Mutating a nanobody against an ArsR family transcriptional regulator

The target was an ArsR family transcriptional regulator from unclassified Candidatus Bathyarchaeota, possibly a single domain of it.

Target sequence: MGRRRLVFDYRSWKARVVAMELTSKLGRAIIGRMREKTYITASQLARDLNAPLPTVLYHLTRLRIAGLVEMYRGYGKRFRPVIYYKLSPSEVVIDLGGEKIERGGEGENRDRGGCDRERRGSKL

Starting nanobody, numbered sequentially along the chain: QVQLVETGGGLVQPGGSLRLSCTASGFTVKHEFLTWYRQAPGKQRELVAVIYPDDGSTNYTDSVRGRFTISRDNTKNMVYLQMNSLKPEDTAVYYCNVLTLRSWGQGTQVTVSS

Computed backbone of the complex, before any changes:
């Protein structure tokens, strides 16, 4: 619909997945191709990028569990069931945990309340 | 809100033609996986026609191949199903859908009877 933004704490395993995929030449190529095609199968990615299918599936699986890629059951050209992949967010933010500056609608201020400054009861 | 609304159904005699329309709102149909399904009384919903997003090619279930044509108009944000040479077995509620939309509209009834 509109832009979708994912925010990950820099210490999270999801932030680590993002960093690893952006470091990988194939990881970047997969993301780039998915920016060009809204829906794509793993086999098409493997053909387009001249890469082994198992390696493409490895990257897609990591991206999916990190929330960057969604899977949809669709139909191939022979109406056989196939899985289509779609890139979920337009933006990924790695939150370094610094002091927050209030901004309307961005939502960066809350995990489980850890370092938030409440007037009462918070440690310093 | 994301919505697909089907129109254009009706009663026709065998051998007749109808054109179904699907109006999309809240998203654009360009580059979407576009489908028409149908559901006859007492039967499961079945795929009828598709436009693939990768190359814009079309495909049809065997029972309608050569008689039905799926198309889209990106300027009007609409999807169409042209149905020619209609048969009694084409009687069903017809639905359009996109791959990411998990809900169904009300559909449009097509009835082919003599």

Every structure and binding outcome described here was computed, and none was measured in an experiment.

Mutant 1. D54N/N59Y was predicted to weaken recognition of the target relative to the starting nanobody, the first baseline. In CDR2, D54 had only grazed target K37 and K77, while N59 had hydrogen-bonded to the K77 backbone and rested against target F79. The mutant could not be placed reliably on the target, so its contacts were unknown. Losing a negative charge near lysines could have hurt, as could the bulk of tyrosine.

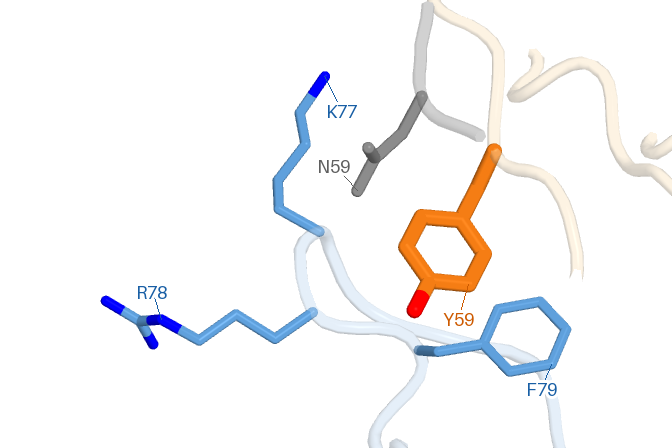
N59Y beside target K77, R78 and F79, with the old side chain in gray, the new one in orange and the target's residues in blue. Each close-up shows one of several predicted models, with close polar atoms joined by dashes; the discussion ignores those that don't recur across predictions.

Mutant 2. Introduced into this binder, E32D/R102K was a predicted setback for binding. E32, in CDR1, had hydrogen-bonded to target Y39, and R102, in CDR3, had brushed target Y72. Both mutations preserved charge, yet no dependable model of the complex emerged. Aspartate is one carbon shorter than glutamate and may have fallen short of Y39, although the lysine could also have contributed.

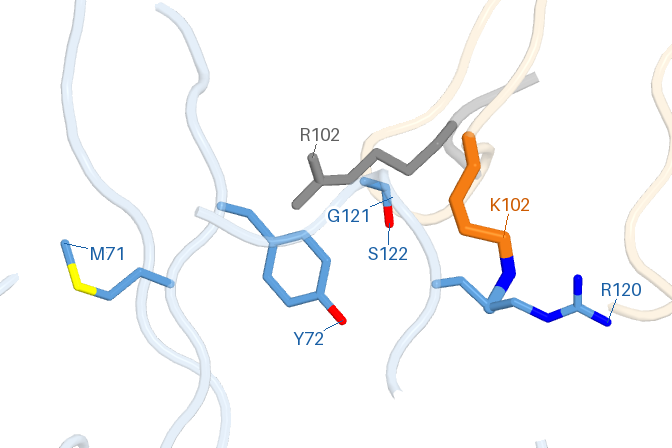
R102K with target M71, Y72, R120, G121 and S122.

Mutant 3. The computed effect of N59V/L99F on binding was negative. Valine removed the polar side chain that had lain beside target K77 and F79. Phenylalanine replaced a CDR3 leucine nestled among target Y39, Y72 and Y84, where a rigid ring might have fitted poorly. The mutant's binding position was too uncertain to check either idea.

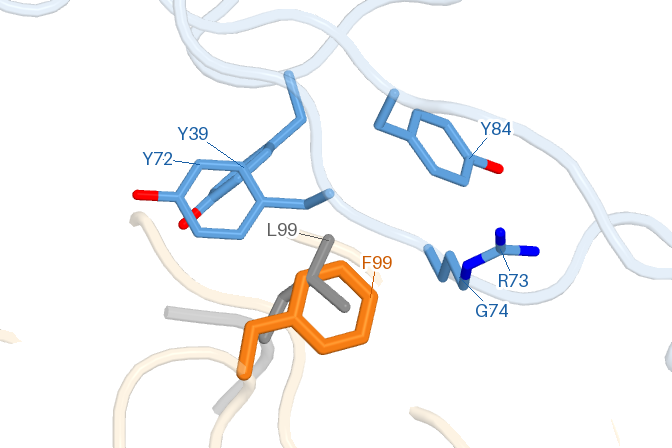
L99F among target Y39, Y72, R73, G74 and Y84.

Mutant 4. The predicted outcome of F33L/T100V was no real change in binding, and the baseline stayed. In CDR1, leucine lay against target Y84 as phenylalanine had, suggesting that this contact did not require a ring. In CDR3, valine kept threonine's contact with target Y72 but not with Y39. Binder P53 also lost its packing on Y39, while binder D54 gained a hydrogen bond to the backbone of target T38. These shifts may have offset one another.

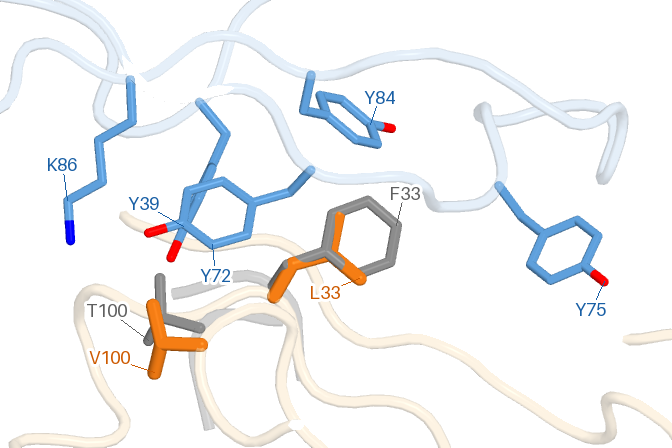
F33L/T100V with target Y39, Y72, Y75, Y84 and K86.

Mutant 5. N59Y/L99V likely made the nanobody a much looser binder than the baseline. Tyrosine again replaced the asparagine beside target K77 and F79, and valine shortened the side chain that had reached target Y39, Y72 and Y84. No trustworthy complex was obtained. Crowding at position 59 and a gap at position 99 were both plausible, but their effects could not be separated.

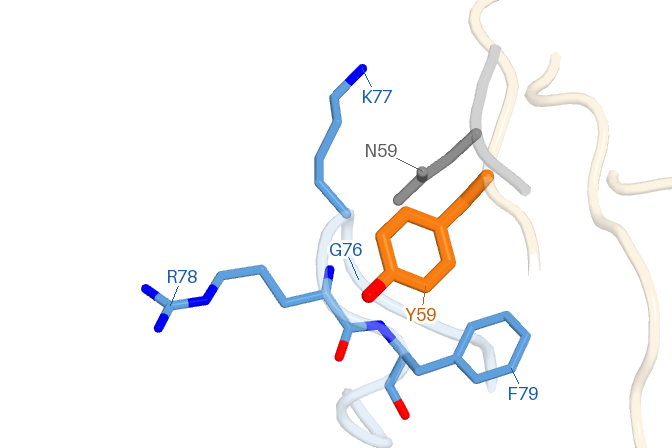
N59Y beside target G76, K77, R78 and F79.

Mutant 6. D54T left predicted binding about level with the baseline, and was not kept. Aspartate had made only glancing contact with target K37 and K77, and threonine made similarly faint contact with target Y39. Binder T100 slipped off Y39. The charge at position 54 thus seemed dispensable in this background, which made N59Y the likelier culprit in mutant 1, though asparagine and threonine need not behave alike.

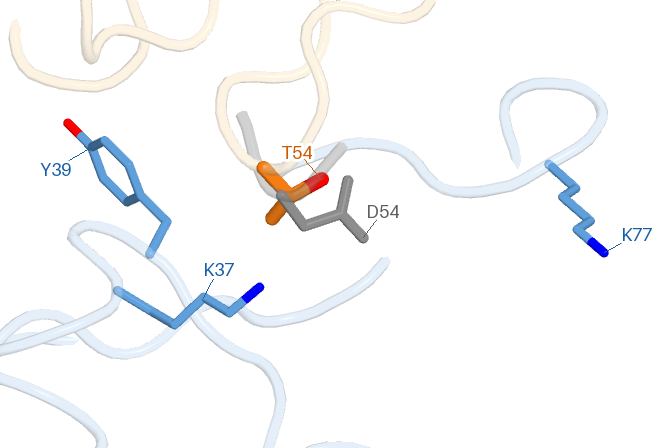
D54T near target K37, Y39 and K77.

Mutant 7. With P53L/L99V, recognition of the target was expected to deteriorate sharply. P53, in CDR2, and L99 had both leaned on target Y39, and the mutant had no well-defined binding position. Proline restricts the backbone, so replacing it may have loosened CDR2. L99V had now appeared in two large losses, suggesting that leucine's reach mattered, but each time it had come with another mutation.

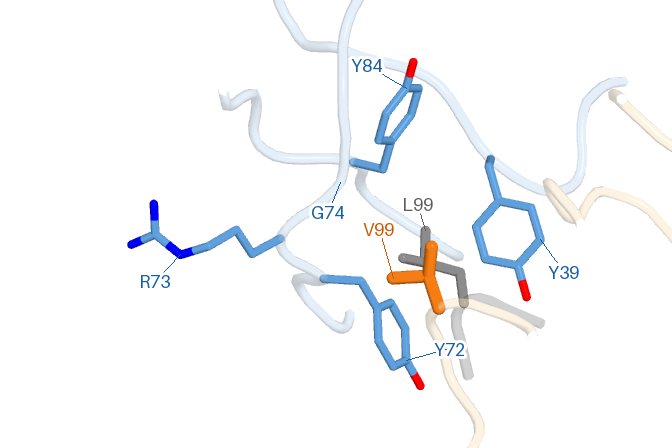
L99V, with the mutant laid onto the earlier design's pose, among target Y39, Y72, R73, G74 and Y84.

Mutant 8. F33I/N59G was a predicted improvement for binding and became the baseline. Isoleucine packed against target Y39 as well as Y84, whereas phenylalanine had packed only against Y84. Glycine gave up asparagine's hydrogen bond and scarcely touched target K77 and F79. Meanwhile, binder Y52 traded its hydrogen bond to the backbone of target G76 for bonds to the K77 backbone and Y84. Binder D54 gained a bond to the target's T38 backbone, and binder T100 lost contact with Y39. The smaller side chains may have let CDR2 settle more favorably, although neither mutation could be credited alone.

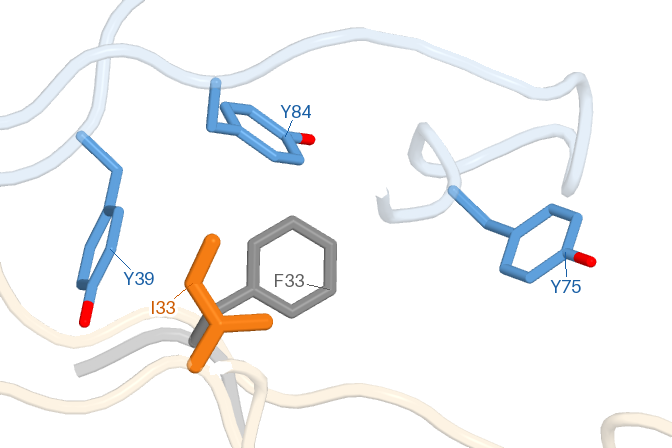
F33I with target Y39, Y75 and Y84.

Mutant 9. The modelled effect of E32R on binding was strongly negative. In the new baseline, E32 had both hydrogen-bonded to target Y39 and formed a salt bridge with target K86. With arginine, the nanobody found no convincing position on the target. This mutation came alone, so the loss belonged to it. The likely reason was that a positive charge near K86 turned attraction into repulsion.

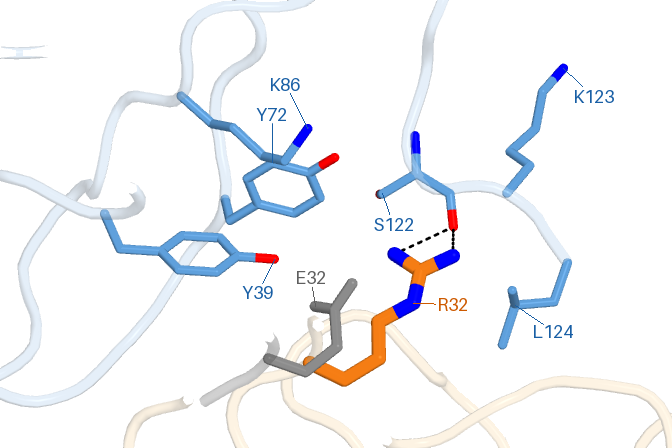
E32R with target Y39, Y72, K86, S122, K123 and L124.

Mutant 10. The outcome of I33L/Y52F was a predicted loss of binding. Leucine kept isoleucine's contacts with target Y39 and Y84. Y52, in CDR2, had packed on target K77 and hydrogen-bonded to Y84 and to the backbone of Y75 and K77. Phenylalanine lay against target G76, K77 and Y84 but made none of those bonds. The missing hydroxyl was the more evident explanation, though leucine's different shape might also have mattered.

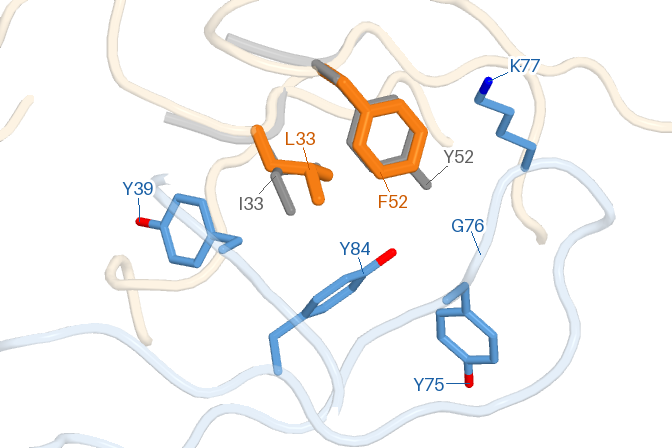
I33L/Y52F with target Y39, Y75, G76, K77 and Y84.

Mutant 11. H31L/I33F likely made the nanobody a looser binder than the baseline. In CDR1, H31 had skimmed target M1, T38 and Y39, and leucine skimmed only T38 and Y39. Phenylalanine still packed on target Y39 and Y84, and binder L99 gained contact with target G74. However, binder Y52 lost its hydrogen bonds to Y84 and the K77 backbone, and returned to the G76 backbone. That reversal of mutant 8 suggested that a ring at position 33 disturbed Y52, although H31L was not ruled out.

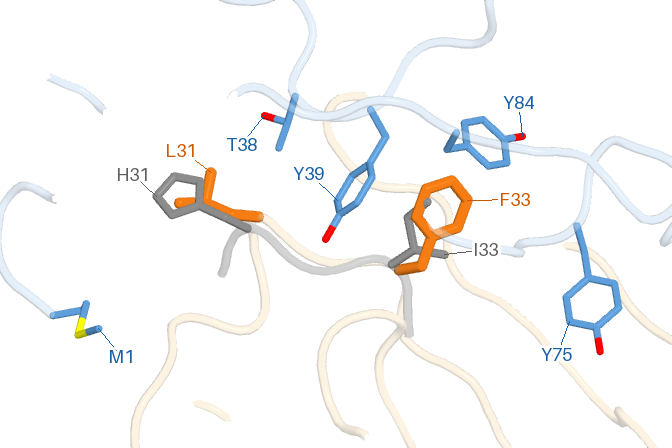
H31L/I33F with target M1, T38, Y39, Y75 and Y84.

Mutant 12. D55S marked a large predicted regression from the baseline. This CDR2 aspartate had no persistent contact with the target in the baseline, yet replacing it left no reliable model of the complex. The contacts did not explain the result. D55 had formed a salt bridge with target K77 in the starting design, so it may still have supplied longer-range attraction, or it may have helped shape its own loop.

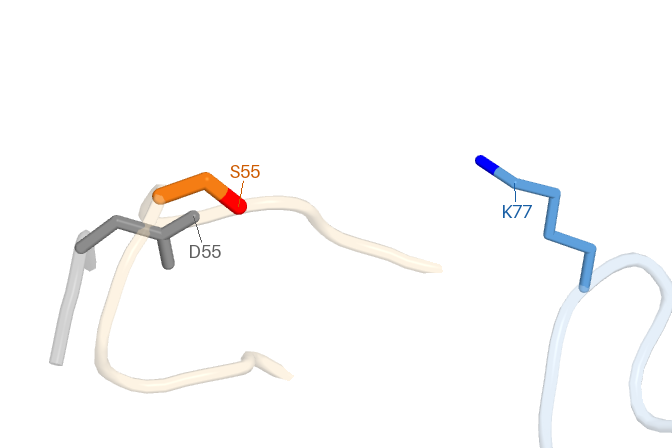
D55S near target K77.

Mutant 13. With I33F/Y52F, recognition of the target was predicted to fall steeply. The mutations restored a ring where isoleucine had met target Y39 and Y84, and removed the hydroxyl from a tyrosine that had bonded to Y84 and the target's backbone. The mutant's placement remained uncertain. Each mutation had already appeared in a weaker mutant, and their costs may have compounded here.

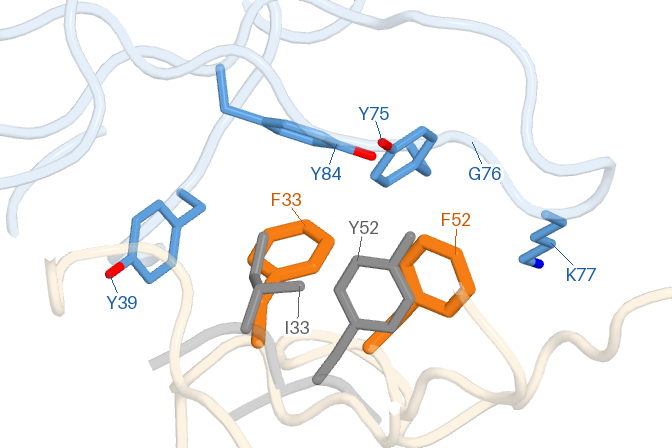
I33F/Y52F with target Y39, Y75, G76, K77 and Y84.

Mutant 14. Introduced into the baseline, H31L/G59N was a computed setback for binding. Leucine, like histidine, only brushed target T38 and Y39. The restored asparagine packed on target F79 more than glycine had, but did not recover its original hydrogen bond to the K77 backbone. The contacts offered no clear cause for the loss, which could have reflected a preference for glycine at 59, histidine at 31, or both.

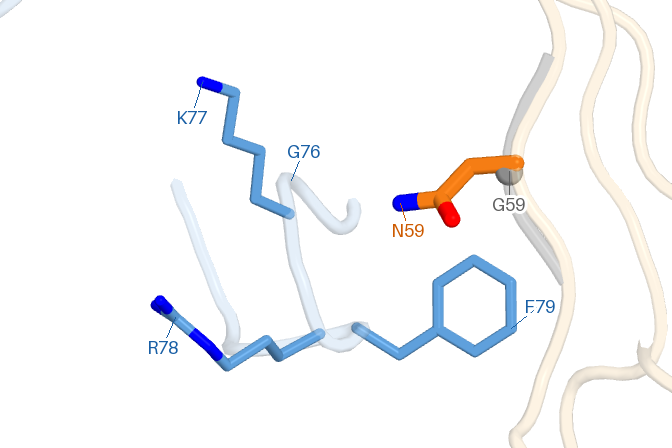
G59N, with the old binder laid onto the new pose, beside target G76, K77, R78 and F79.

Mutant 15. The predicted effect of H31L/I33L on binding was markedly negative. H31 had lain at the fringe of the interface and I33 against target Y39 and Y84, and with leucines at both positions the complex could not be modelled with confidence. Every mutant carrying H31L had fared worse, hinting that histidine supported CDR1 despite its faint contacts, but that mutation was never tested alone.

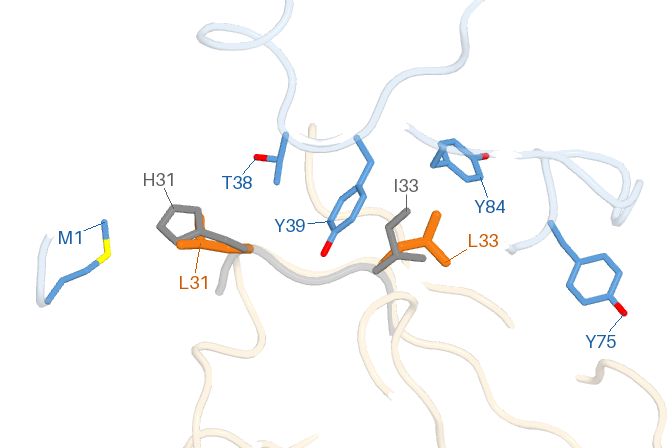
H31L/I33L with target M1, T38, Y39, Y75 and Y84.

Mutant 16. The outcome of V50I/Y52W was a predicted gain in binding, and both mutations entered the baseline. In CDR2, valine had touched target F79, and the longer isoleucine also reached target Y75. Tryptophan gave up tyrosine's bonds to the target's backbone, but covered G76 as well as K77 and kept a hydrogen bond to Y84. Binder E32 also gained packing against target Y39. Tryptophan offers a broad ring with an NH donor, which phenylalanine lacks, so it may have added surface while preserving the link to Y84. Its share of the gain could not be separated from isoleucine's.

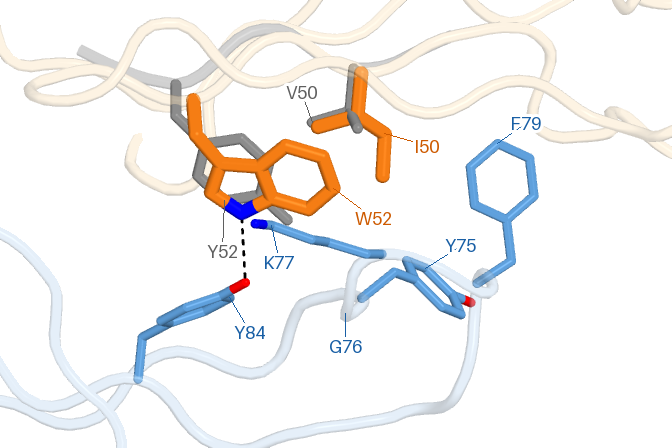
V50I/Y52W with target Y75, G76, K77, F79 and Y84.

Mutant 17. I33F/D54E likely made the nanobody a far looser binder than the baseline. By now D54 had come to pack against target K37 and form a salt bridge with it, whereas glutamate lost both interactions and merely grazed target Y84. Phenylalanine kept the contacts with target Y39 and Y84, but binder W52 lost its hydrogen bond to Y84, as Y52 had in mutant 11. W52 gained a bond to the target's Y75 backbone and packing on F79, and binder T100 regained Y39, evidently without making up for the losses.

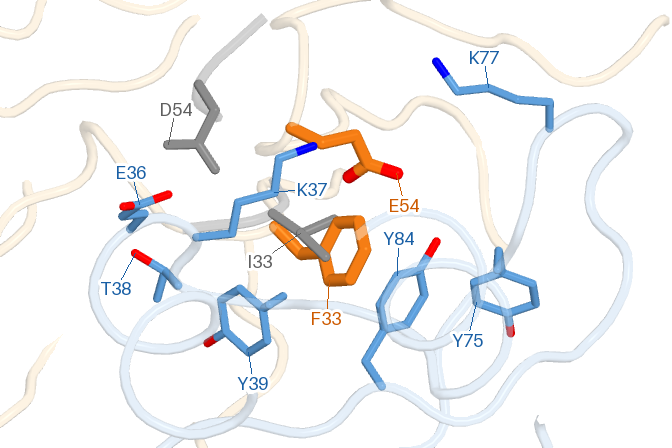
I33F/D54E with target E36, K37, T38, Y39, Y75, K77 and Y84.

Mutant 18. T100W was a predicted advance on the baseline and was carried forward. Both threonine and tryptophan packed on target Y72, and binder E32 lost its packing against target Y39. The gain belonged to this lone mutation, although no new partner explained it. A large aromatic ring may simply have covered Y72 better than threonine, or the similarly small valine of mutant 4.

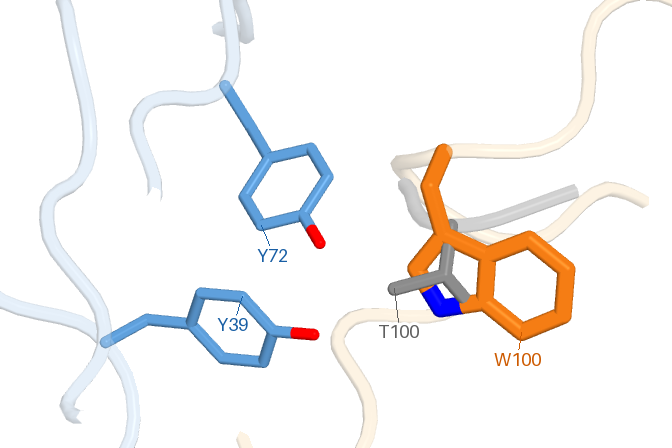
T100W with target Y39 and Y72.

Mutant 19. With T58N/L99Y, recognition of the target was expected to deteriorate greatly. In CDR2, T58 had just touched target K77, and asparagine made no lasting contact. Tyrosine at 99 kept leucine's packing on target Y84, added G74 and hydrogen-bonded to the Y75 backbone, but it left Y39 and Y72. Abandoning those rings was the more apparent cause, though T58N may have contributed.

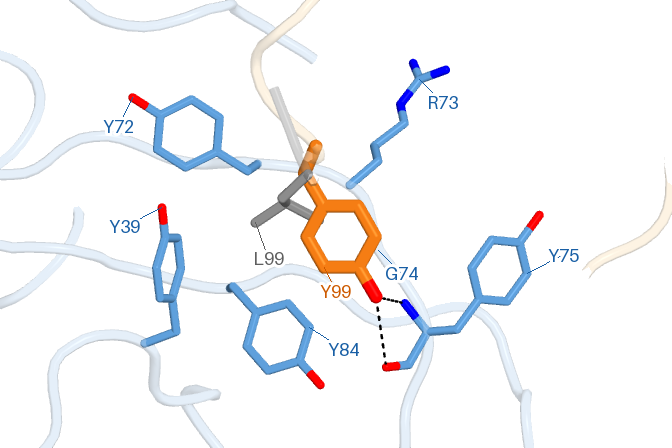
L99Y among target Y39, Y72, R73, G74, Y75 and Y84.

The best design overall was mutant 18, which carried F33I/V50I/Y52W/N59G/T100W. It was predicted to bind far better than the starting nanobody, and its interface was modelled with confidence.

Final sequence: QVQLVETGGGLVQPGGSLRLSCTASGFTVKHEILTWYRQAPGKQRELVAIIWPDDGSTGYTDSVRGRFTISRDNTKNMVYLQMNSLKPEDTAVYYCNVLWLRSWGQGTQVTVSS

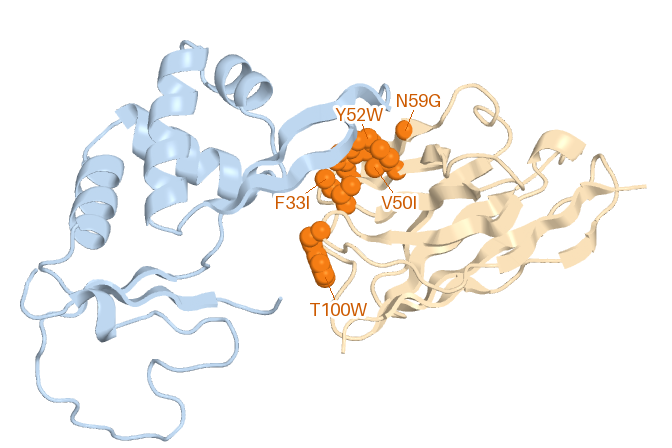
The whole final complex, with the target in pale blue, the binder in pale orange and the side chains that differ from the start as orange spheres.

The predictions favored a binder that covered the target's aromatic residues with closely fitted hydrophobic side chains. Around target Y39, Y72 and Y84, that meant I33, P53 and L99, with tryptophan at binder position 100 lying on Y72. Target Y75 and F79 were met by binder I50 and framework L47, with framework T61 also on F79. Position 52 appeared to need a ring that could both cover target G76 and K77 and hydrogen-bond to Y84, and the best design paired tryptophan there with glycine at 59.

Around this core, the predictions favored keeping the binder's acidic residues: E32, bonded to target Y39 near K86; D55, despite its lack of steady contact; and D54, which bonded to target T38 in the final model, although threonine had been tolerated there early on. The clearest mutations to avoid were E32R and D55S, each predicted to be very costly alone. Phenylalanine at 33 or 52, leucine at 31, tyrosine at 59 and every replacement tried for L99 also looked unfavorable, with the caution that these were judged only alongside other mutations.